Biochemist: The site on bacterial ferrous iron transport protein A mixes lysines and an arginine with acidic and nonpolar side chains. How does an antibody Fv cover such a surface without burying charges unpaired?

The target is: MMPLTLASVGEENIIKKVGGRPDVKKHLENLGFVAGGSVTVITMMGGNVIVNVKEARVAISKEMAQKIMI

The starting Fv is: VH: EVQLVESGGGLVKPGGSLRLSCAASGFTHLALEMHWVRQTPEKRLEWVATIIEVIGSIYFPDSVKGRFTISRDNAKNSLYLQMNSLRAEDTAVYYCARDEFTYDEPGPDGMAVWGQGTTVTVSS VL: DIVMTQTPLSLSVTPGQPASISCKSSQRVEDSDGQTFLNWYLQKPGQSPQLLIYYASDRASGVPDRFSGSGSGTDFTLKISRVEAEDVGVYYCMQTLEYPDTFGGGTKVEIK

In silico complex, binder last:
């Protein structure tokens, strides 16, 4: 299990766990990051990670991406 | 390495106000969650405030709600605690704290990195 | 509010001997995924608190392996396999599952 920040760009991964305190976890779940869901890192730029999740492009901070375990 | 340094503590009379500052250093030191925790003269630790940057959530315990406000200035990498209507019970060492952040490692949830503290004394 | 109760209040330990500290919560501190939101801190004399253990059993970076955390549900234990002089201070447990975040009352560890 590793954080999303260590994923290879372009590689589809399955989310194993979403970490963080309950309110951070809820926020990530509302953005589409759920256990069993798919996520692909598109690029990392300017302290942000751009991903495809639930067929949408989403930008999250690296700090948030670190809470998403794959 | 991330360092947190608190300032703005002092002696104030009941009913008074103080503004505490917490300066963070480092390129990527902005934490998702920033916290204030106080330690009473009896050495009890009490959580005081949390601000979560990206979701904009702010939390306080009932003991300070309505009297304290928390804010951050990302341009200055600084966290603030505005304390109004101070009471003797607010006498404590005030710490700022954050989650540990590294680019390459999962970090612990909760207050992993603490400053040195600043002392607030509320006395007649 | 979740009340955290630590025992004992203080502990005198001969150097090299084990120590054990209990923390009990008034309700479970697990989320729906089974993650336990329980941290242990050490405050050495004249210093700010430092994180030792998170998620009940995970050691923070740089924490010696003589520190171990265990427990689940409402009953948690911090063990020091061989107490050293640098381990003197006050140990606190904390839960972060629900606001308000709450700390135990502390356990003072001394060398005798």
């Amino acid at each position: 299990m590793m954080p999303l920040t260590l994923a290879s760009v372009g590689e589809e991964n399955i989310i194993k766990k979403v970490g963080g305190r309950p309110d951070v976890k809820k926020h990530l779940e509302n953005l589409g990051f759920v256990a069993g869901g798919s996520v692909t890192v598109i690029t990392m730029m300017g302290g942000n990670v751009i991903v495809n999740v639930k067929e949408a492009r989403v930008a999250i901070s690296k700090e948030m991406a670190q809470k998403i375990m794959i | 390495e991330v360092q947190l340094v608190e300032s703005g503590g002092g002696l104030v009379k009941p009913g008074g106000s103080l503004r505490l500052s917490c300066a963070a250093s480092g390129f990527t030191h902005l934490a998702l969650e920033m916290h204030w925790v106080r330690q009473t003269p009896e050495k009890r630790l009490e959580w005081v405030a949390t601000i979560i940057e990206v979701i904009g959530s702010i939390y306080f315990p009932d003991s300070v709600k309505g009297r304290f406000t928390i804010s951050r200035d990302n341009a200055k990498n600084s966290l603030y605690l505005q304390m109004n209507s101070l009471r003797a019970e607010d006498t404590a060492v005030y710490y700022c704290a954050r989650d540990e952040f590294t680019y390459d490692e999962p970090g612990p949830d909760g207050m992993a990195v603490w400053g040195q503290g600043t002392t607030v004394t509320v006395s007649s | 509010d979740i009340v955290m109760t630590q025992t004992p209040l203080s502990l005198s330990v001969t150097p090299g001997q084990p120590a054990s500290i209990s923390c009990k919560s008034s309700q479970r501190v697990e989320d729906s995924d089974g993650q336990t939101f329980l941290n242990w801190y050490l405050q050495k004399p004249g210093q700010s608190p430092q994180l030792l253990i998170y998620y009940a059993s995970d050691r923070a970076s740089g924490v010696p392996d003589r520190f171990s955390g265990s427990g689940s549900g409402t009953d948690f234990t911090l063990k020091i396999s061989r107490v050293e002089a640098e381990d003197v201070g006050v140990y606190y447990c904390m839960q972060t599952l629900e606001y308000p975040d709450t700390f135990g009352g502390g356990t003072k560890v001394e060398i005798k």

Structural biologist: None of these binders has been made or assayed, so every structure and outcome is a prediction. Numbering runs sequentially along each chain, with no antibody scheme. I label binder residues heavy-chain or light-chain; the others are the target's. Each round is compared with the working design, the best so far.

Biochemist: If the light-chain T96W/D101W variant were made, would it lose grip?

Structural biologist: Yes, its predicted grip loosens. Beforehand, light-chain T96 grazes R21 and P22, and light-chain D101 forms a salt bridge with R21. The variant cannot be placed reliably, so blaming the added bulk or the lost charge is only an inference.

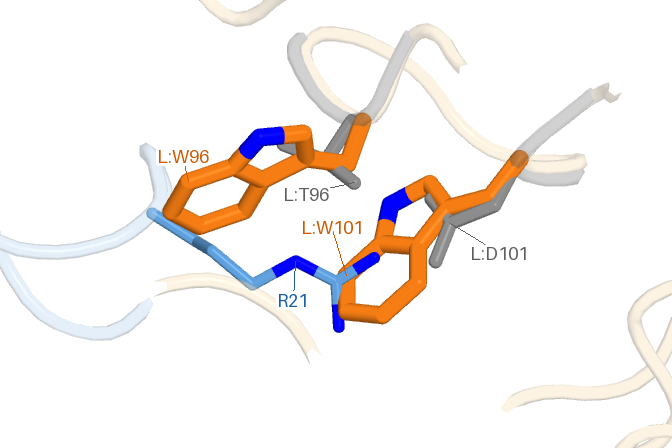
Light-chain T96W/D101W is overlaid on the earlier pose beside R21, with old side chains gray, new ones orange and the target blue. Here and below, any dashes link polar atoms that lie close in one sampled model; the discussion ignores those that don't recur across predictions.

Biochemist: Is it a worse binder after heavy-chain T28V/F101Y?

Structural biologist: No, it is predicted to bind about the same. Heavy-chain position 28 makes no lasting contact either way. Heavy-chain F101 rests against K62, E63 and Q66, and the tyrosine gives that up, which suggests those contacts are dispensable.

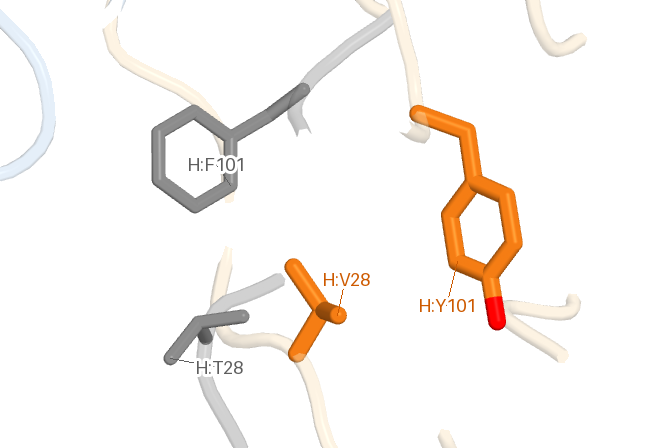
Heavy-chain T28V/F101Y is shown with the old binder overlaid on the new pose.

Biochemist: Could heavy-chain L32V with light-chain Y55N cost some grip?

Structural biologist: No, the modelled grip stays as before. The leucine contacts V24 and M64, while the valine contacts E63 and M64 and adds a backbone hydrogen bond to E63, plausibly an even trade. Neither residue at light-chain position 55 engages the target steadily.

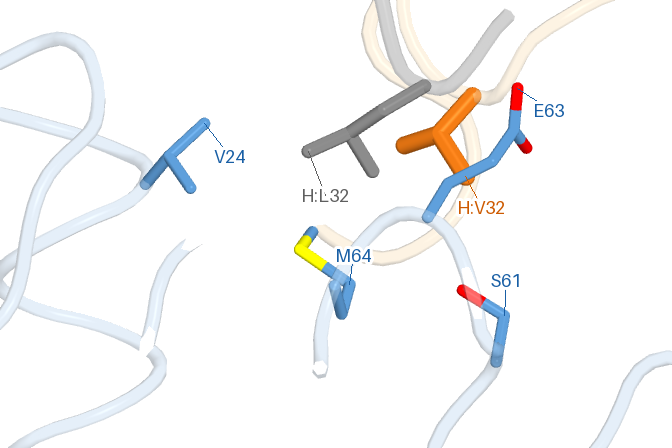
Heavy-chain L32V is shown with target V24, S61, E63 and M64.

Biochemist: Would heavy-chain E105K loosen the hold?

Structural biologist: No, the computed hold is similar. The glutamate skims Q66 and the lysine skims P3 and Q66, so charge seems unimportant here. Heavy-chain D109 also loses its packing against G20.

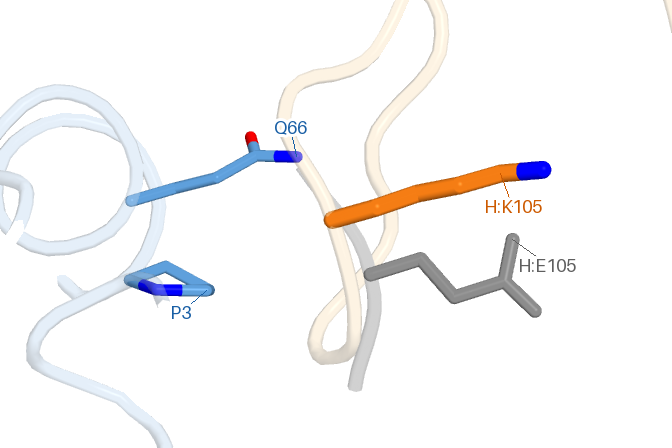
Heavy-chain E105K is shown with target P3 and Q66.

Biochemist: Is binding worse after heavy-chain T102E/Y103L?

Structural biologist: No, predicted binding hardly moves. The threonine's backbone hydrogen bond to Q66 goes, and both new residues only brush the target. Perhaps in compensation, heavy-chain L32 reaches K67 and heavy-chain E33 hydrogen-bonds to the R21 backbone.

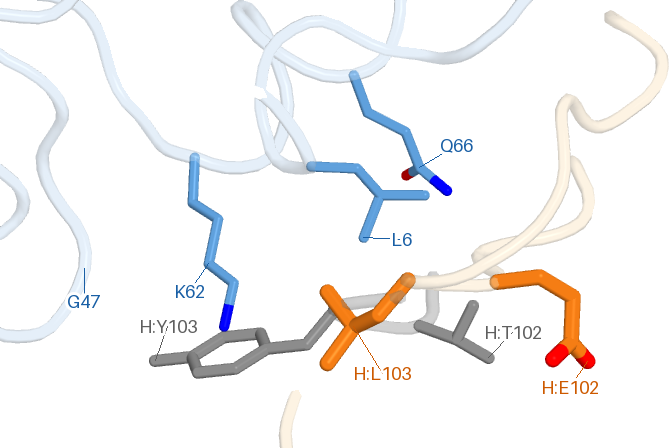
Heavy-chain T102E/Y103L is shown with target L6, G47, K62 and Q66.

Biochemist: Could heavy-chain V54F with light-chain D31Q weaken the grip?

Structural biologist: No, the expected grip is much the same. The phenylalanine keeps M64 and adds H27, and heavy-chain L32 gains K67, but the glutamine forfeits a salt bridge to K25. Gains and loss may cancel.

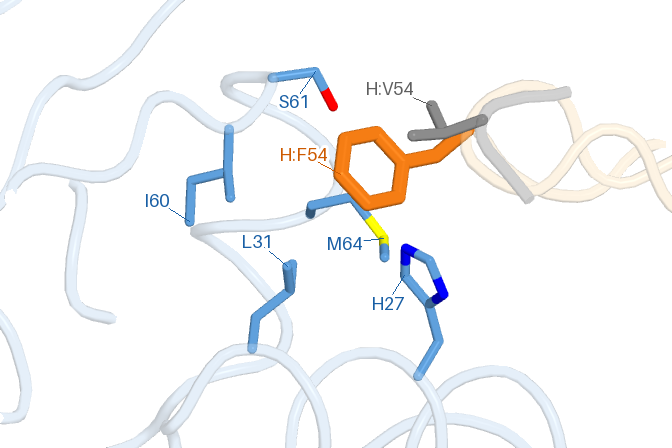
Heavy-chain V54F is shown with target H27, L31, I60, S61 and M64.

Biochemist: Would a light-chain L97I variant lose grip?

Structural biologist: No, its predicted grip holds level. Both isomers sit at the fringe of the interface, just grazing P22.

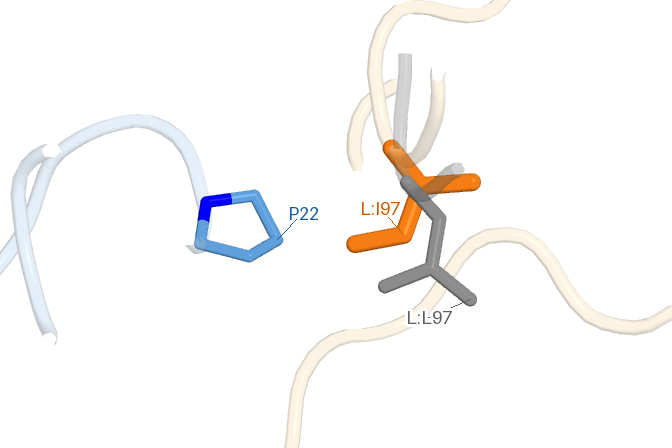
Light-chain L97I is shown with target P22.

Biochemist: Is it a poorer binder with heavy-chain I55Y and light-chain F37N?

Structural biologist: No, it is modelled to bind about equally. The isoleucine lies against D23 and H27; the tyrosine keeps H27 and hydrogen-bonds to the backbone of D23 and V24. The asparagine loses the ring's contact with G20. Elsewhere some packing is gained, but heavy-chain E53 nears the like-charged E63. The starting Fv remains the working design.

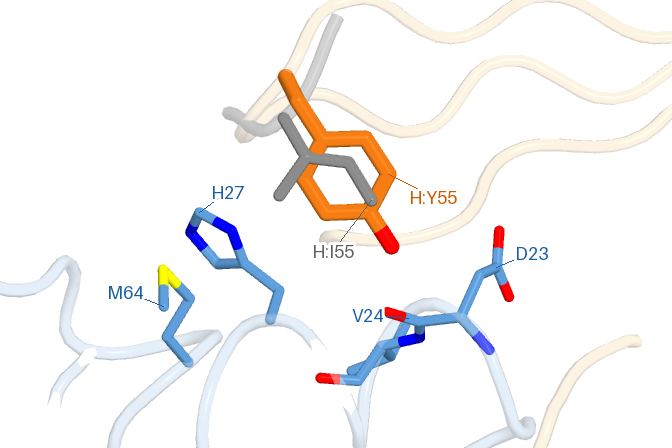
Heavy-chain I55Y is shown with target D23, V24, H27 and M64.

Biochemist: Could light-chain T96L cost it some grip?

Structural biologist: No, the predicted grip tightens greatly, and this becomes the working design. Where threonine only skims R21, leucine nestles against it and makes a backbone hydrogen bond. Arginine has a hydrocarbon stem, which probably suits a nonpolar neighbour. Heavy-chain P106 also settles against G19 and K67, with a backbone hydrogen bond to the latter.

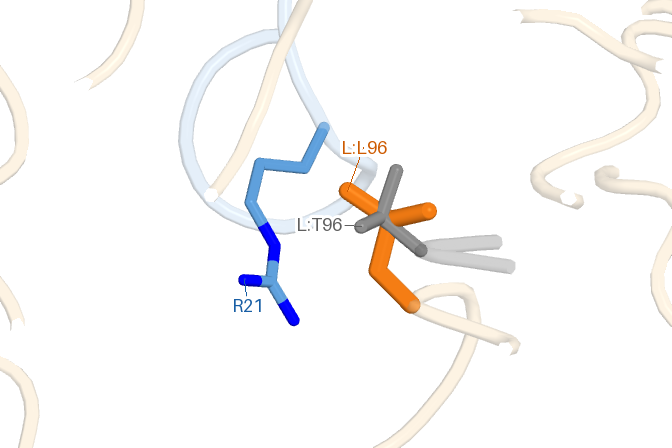
Light-chain T96L is shown with target R21.

Biochemist: Would heavy-chain Y59R with light-chain Q35D loosen that grip?

Structural biologist: No, the computed grip tightens, and both mutations carry forward. The glutamine hardly reaches K17, whereas the aspartate bridges to both K17 and K25. The arginine drops the tyrosine's hydrogen bond to D23, but heavy-chain S57 supplies one. Among other shifts, light-chain L96 loses its backbone hydrogen bond. The new salt bridges are a plausible cause, though neither mutation appears alone.

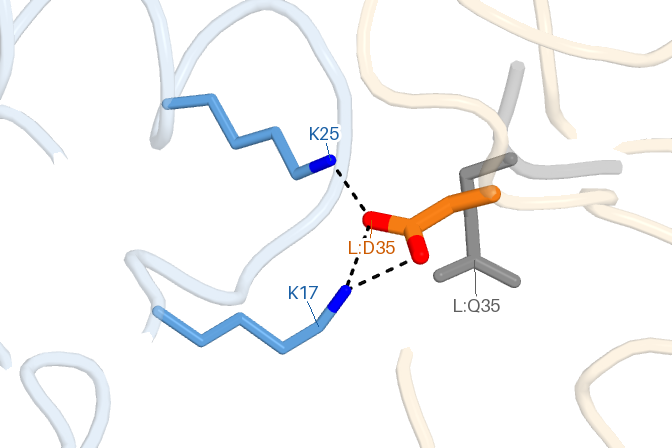
Light-chain Q35D is shown with target K17 and K25.

Biochemist: Is heavy-chain V54A worse than the working design?

Structural biologist: No, it is predicted to bind better, and it is kept. Valine and alanine both contact M64, so the contacts don't explain the gain.

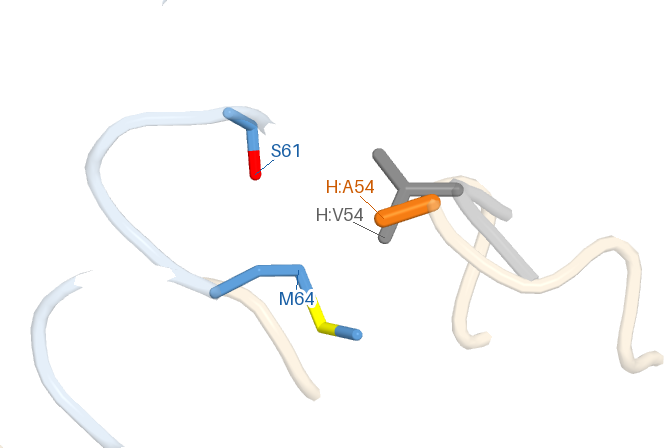
Heavy-chain V54A is shown with target S61 and M64.

Biochemist: Could light-chain D35W cost some grip?

Structural biologist: Yes, the modelled grip loosens. Tryptophan covers K17, G19 and M69 and hydrogen-bonds to the V18 backbone, but sacrifices the salt bridges to K17 and K25. Several heavy-chain contacts rearrange too. Pairing these lysines seems worth more than covering extra surface.

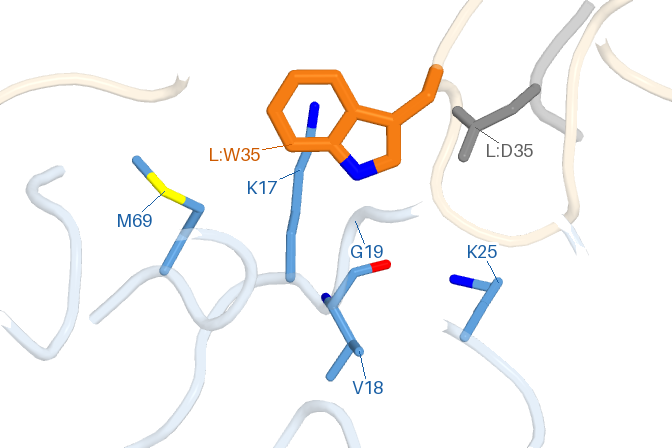
Light-chain D35W is shown with target K17, V18, G19, K25 and M69.

Biochemist: If light-chain L96F were made, would it lose grip?

Structural biologist: Yes, its grip is expected to loosen. Both residues lie against R21, and heavy-chain D109 even gains a hydrogen bond to the G20 backbone, so the contacts give no clear reason. A rigid ring may fit less well than leucine.

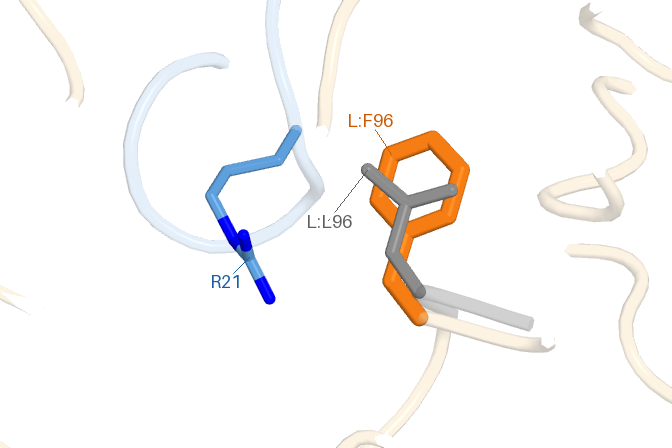
Light-chain L96F is shown with target R21.

Biochemist: Is binding worse after heavy-chain P108N with light-chain F37L?

Structural biologist: Yes, predicted binding is far worse. The phenylalanine spans G20, R21 and P22, while leucine keeps only P22. The proline merely brushes K67 and the asparagine gains G19 and G20, yet heavy-chain P106 loses G19 and light-chain L96 loses R21. The missing ring, a more flexible loop or both could be responsible.

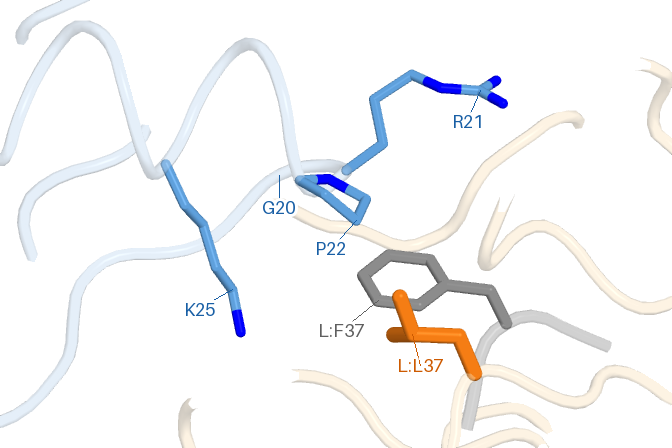
Light-chain F37L is shown with target G20, R21, P22 and K25.

Biochemist: Could heavy-chain E33Y/D99N weaken the hold?

Structural biologist: Yes, the computed hold weakens. The salt bridges to R21 and K67 made by these two acids disappear, and the pose shifts. Tyrosine contacts R21 and V24 and hydrogen-bonds to D23, and asparagine hydrogen-bonds to E63, apparently poor substitutes for charge pairs.

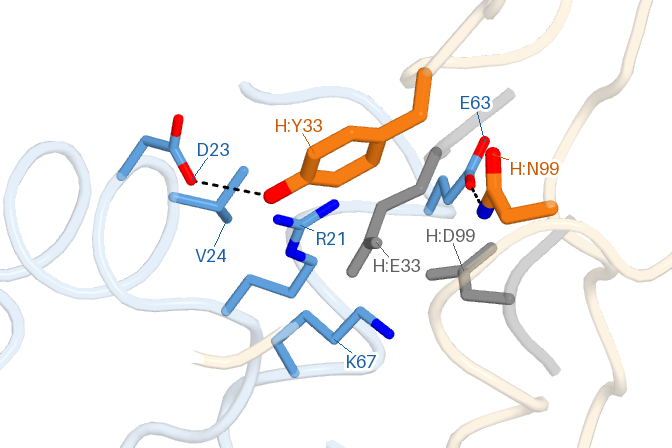
Heavy-chain E33Y/D99N is shown with target R21, D23, V24, E63 and K67.

Biochemist: Would a heavy-chain S57K variant lose grip?

Structural biologist: Yes, its predicted grip loosens sharply. In the working design the serine only grazes D23. Lysine presses against it, and heavy-chain R59 gains a salt bridge there. However, heavy-chain E33 and I52 lose packing with R21, and heavy-chain L32 with K67. Engaging D23 this way may draw the binder off more valuable contacts.

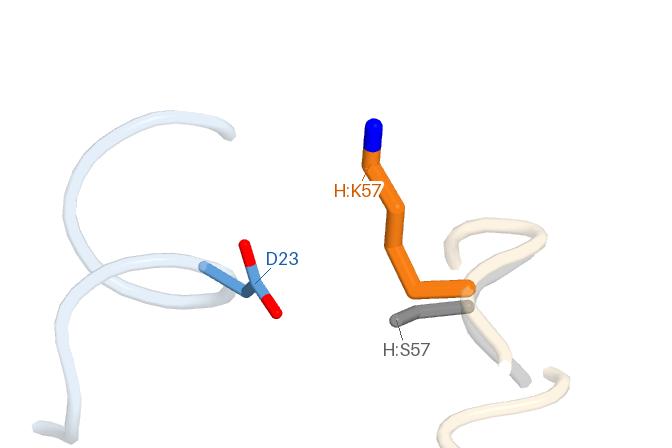
Heavy-chain S57K is shown with target D23.

Biochemist: Is it a worse binder after heavy-chain D104T?

Structural biologist: No, modelled binding is about the same, and the working design stands. Either residue makes only glancing contact with M1 and M69.

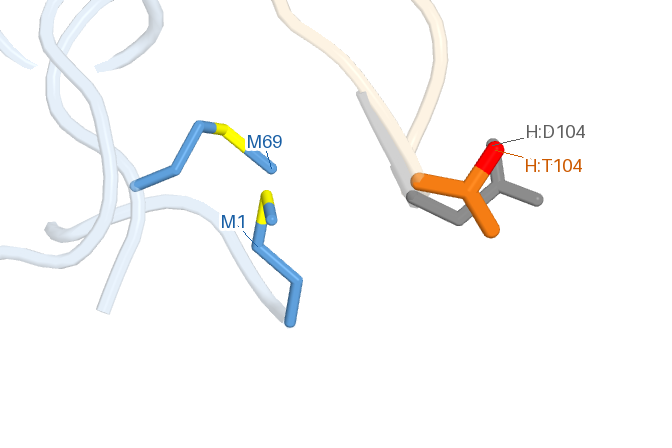
Heavy-chain D104T is shown with target M1 and M69.

Biochemist: Could heavy-chain L30K/Y103F cost some grip?

Structural biologist: No, the predicted grip tightens, and both are kept. The leucine has no stable partner, while lysine lies along E63 and forms a salt bridge with it. Either aromatic ring contacts L6. The charge pair is the likelier explanation, but this round doesn't isolate it.

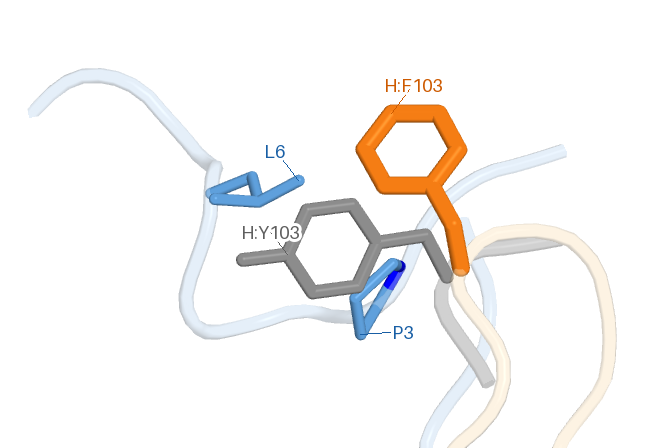
Heavy-chain Y103F is shown with target P3 and L6.

Biochemist: Which design ranks best overall?

Structural biologist: The one carrying heavy-chain L30K/V54A/Y59R/Y103F and light-chain Q35D/T96L. It is predicted to bind far better than the start, with a confidently modelled interface.

Its sequence is: VH: EVQLVESGGGLVKPGGSLRLSCAASGFTHKALEMHWVRQTPEKRLEWVATIIEAIGSIRFPDSVKGRFTISRDNAKNSLYLQMNSLRAEDTAVYYCARDEFTFDEPGPDGMAVWGQGTTVTVSS VL: DIVMTQTPLSLSVTPGQPASISCKSSQRVEDSDGDTFLNWYLQKPGQSPQLLIYYASDRASGVPDRFSGSGSGTDFTLKISRVEAEDVGVYYCMQLLEYPDTFGGGTKVEIK

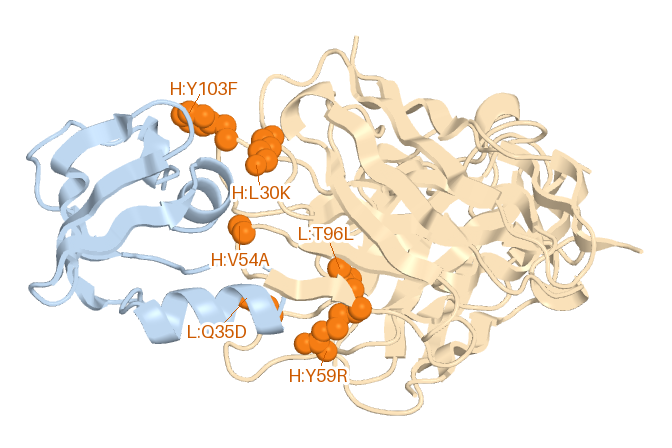
The final complex shows the target pale blue and the binder pale orange, with side chains that differ from the start as orange spheres.

Biochemist: So what does this target want from a binder?

Structural biologist: The predictions favor acids facing its basic residues: light-chain D35 at K17 and K25, with light-chain D31 and D33 also at K25; heavy-chain E33 and light-chain D101 at R21; and heavy-chain D99 and D109 at K67. Heavy-chain K30 supplies the opposite charge for E63.

They also favor well-fitted nonpolar packing, above all leucine at light-chain position 96 against R21, alongside the ring of light-chain F37. Heavy-chain L32, I52 and I55 cover the patch around V24 and M64, with alanine preferred to valine at heavy-chain position 54.

They disfavor an aromatic at light-chain position 96, tryptophan at light-chain position 35 and lysine at heavy-chain position 57. The same goes for removing the heavy-chain E33 and D99 charges together, or pairing heavy-chain P108N with light-chain F37L. Extra contacts tend not to pay when they disturb the packing and charge pairs around R21 and the lysines.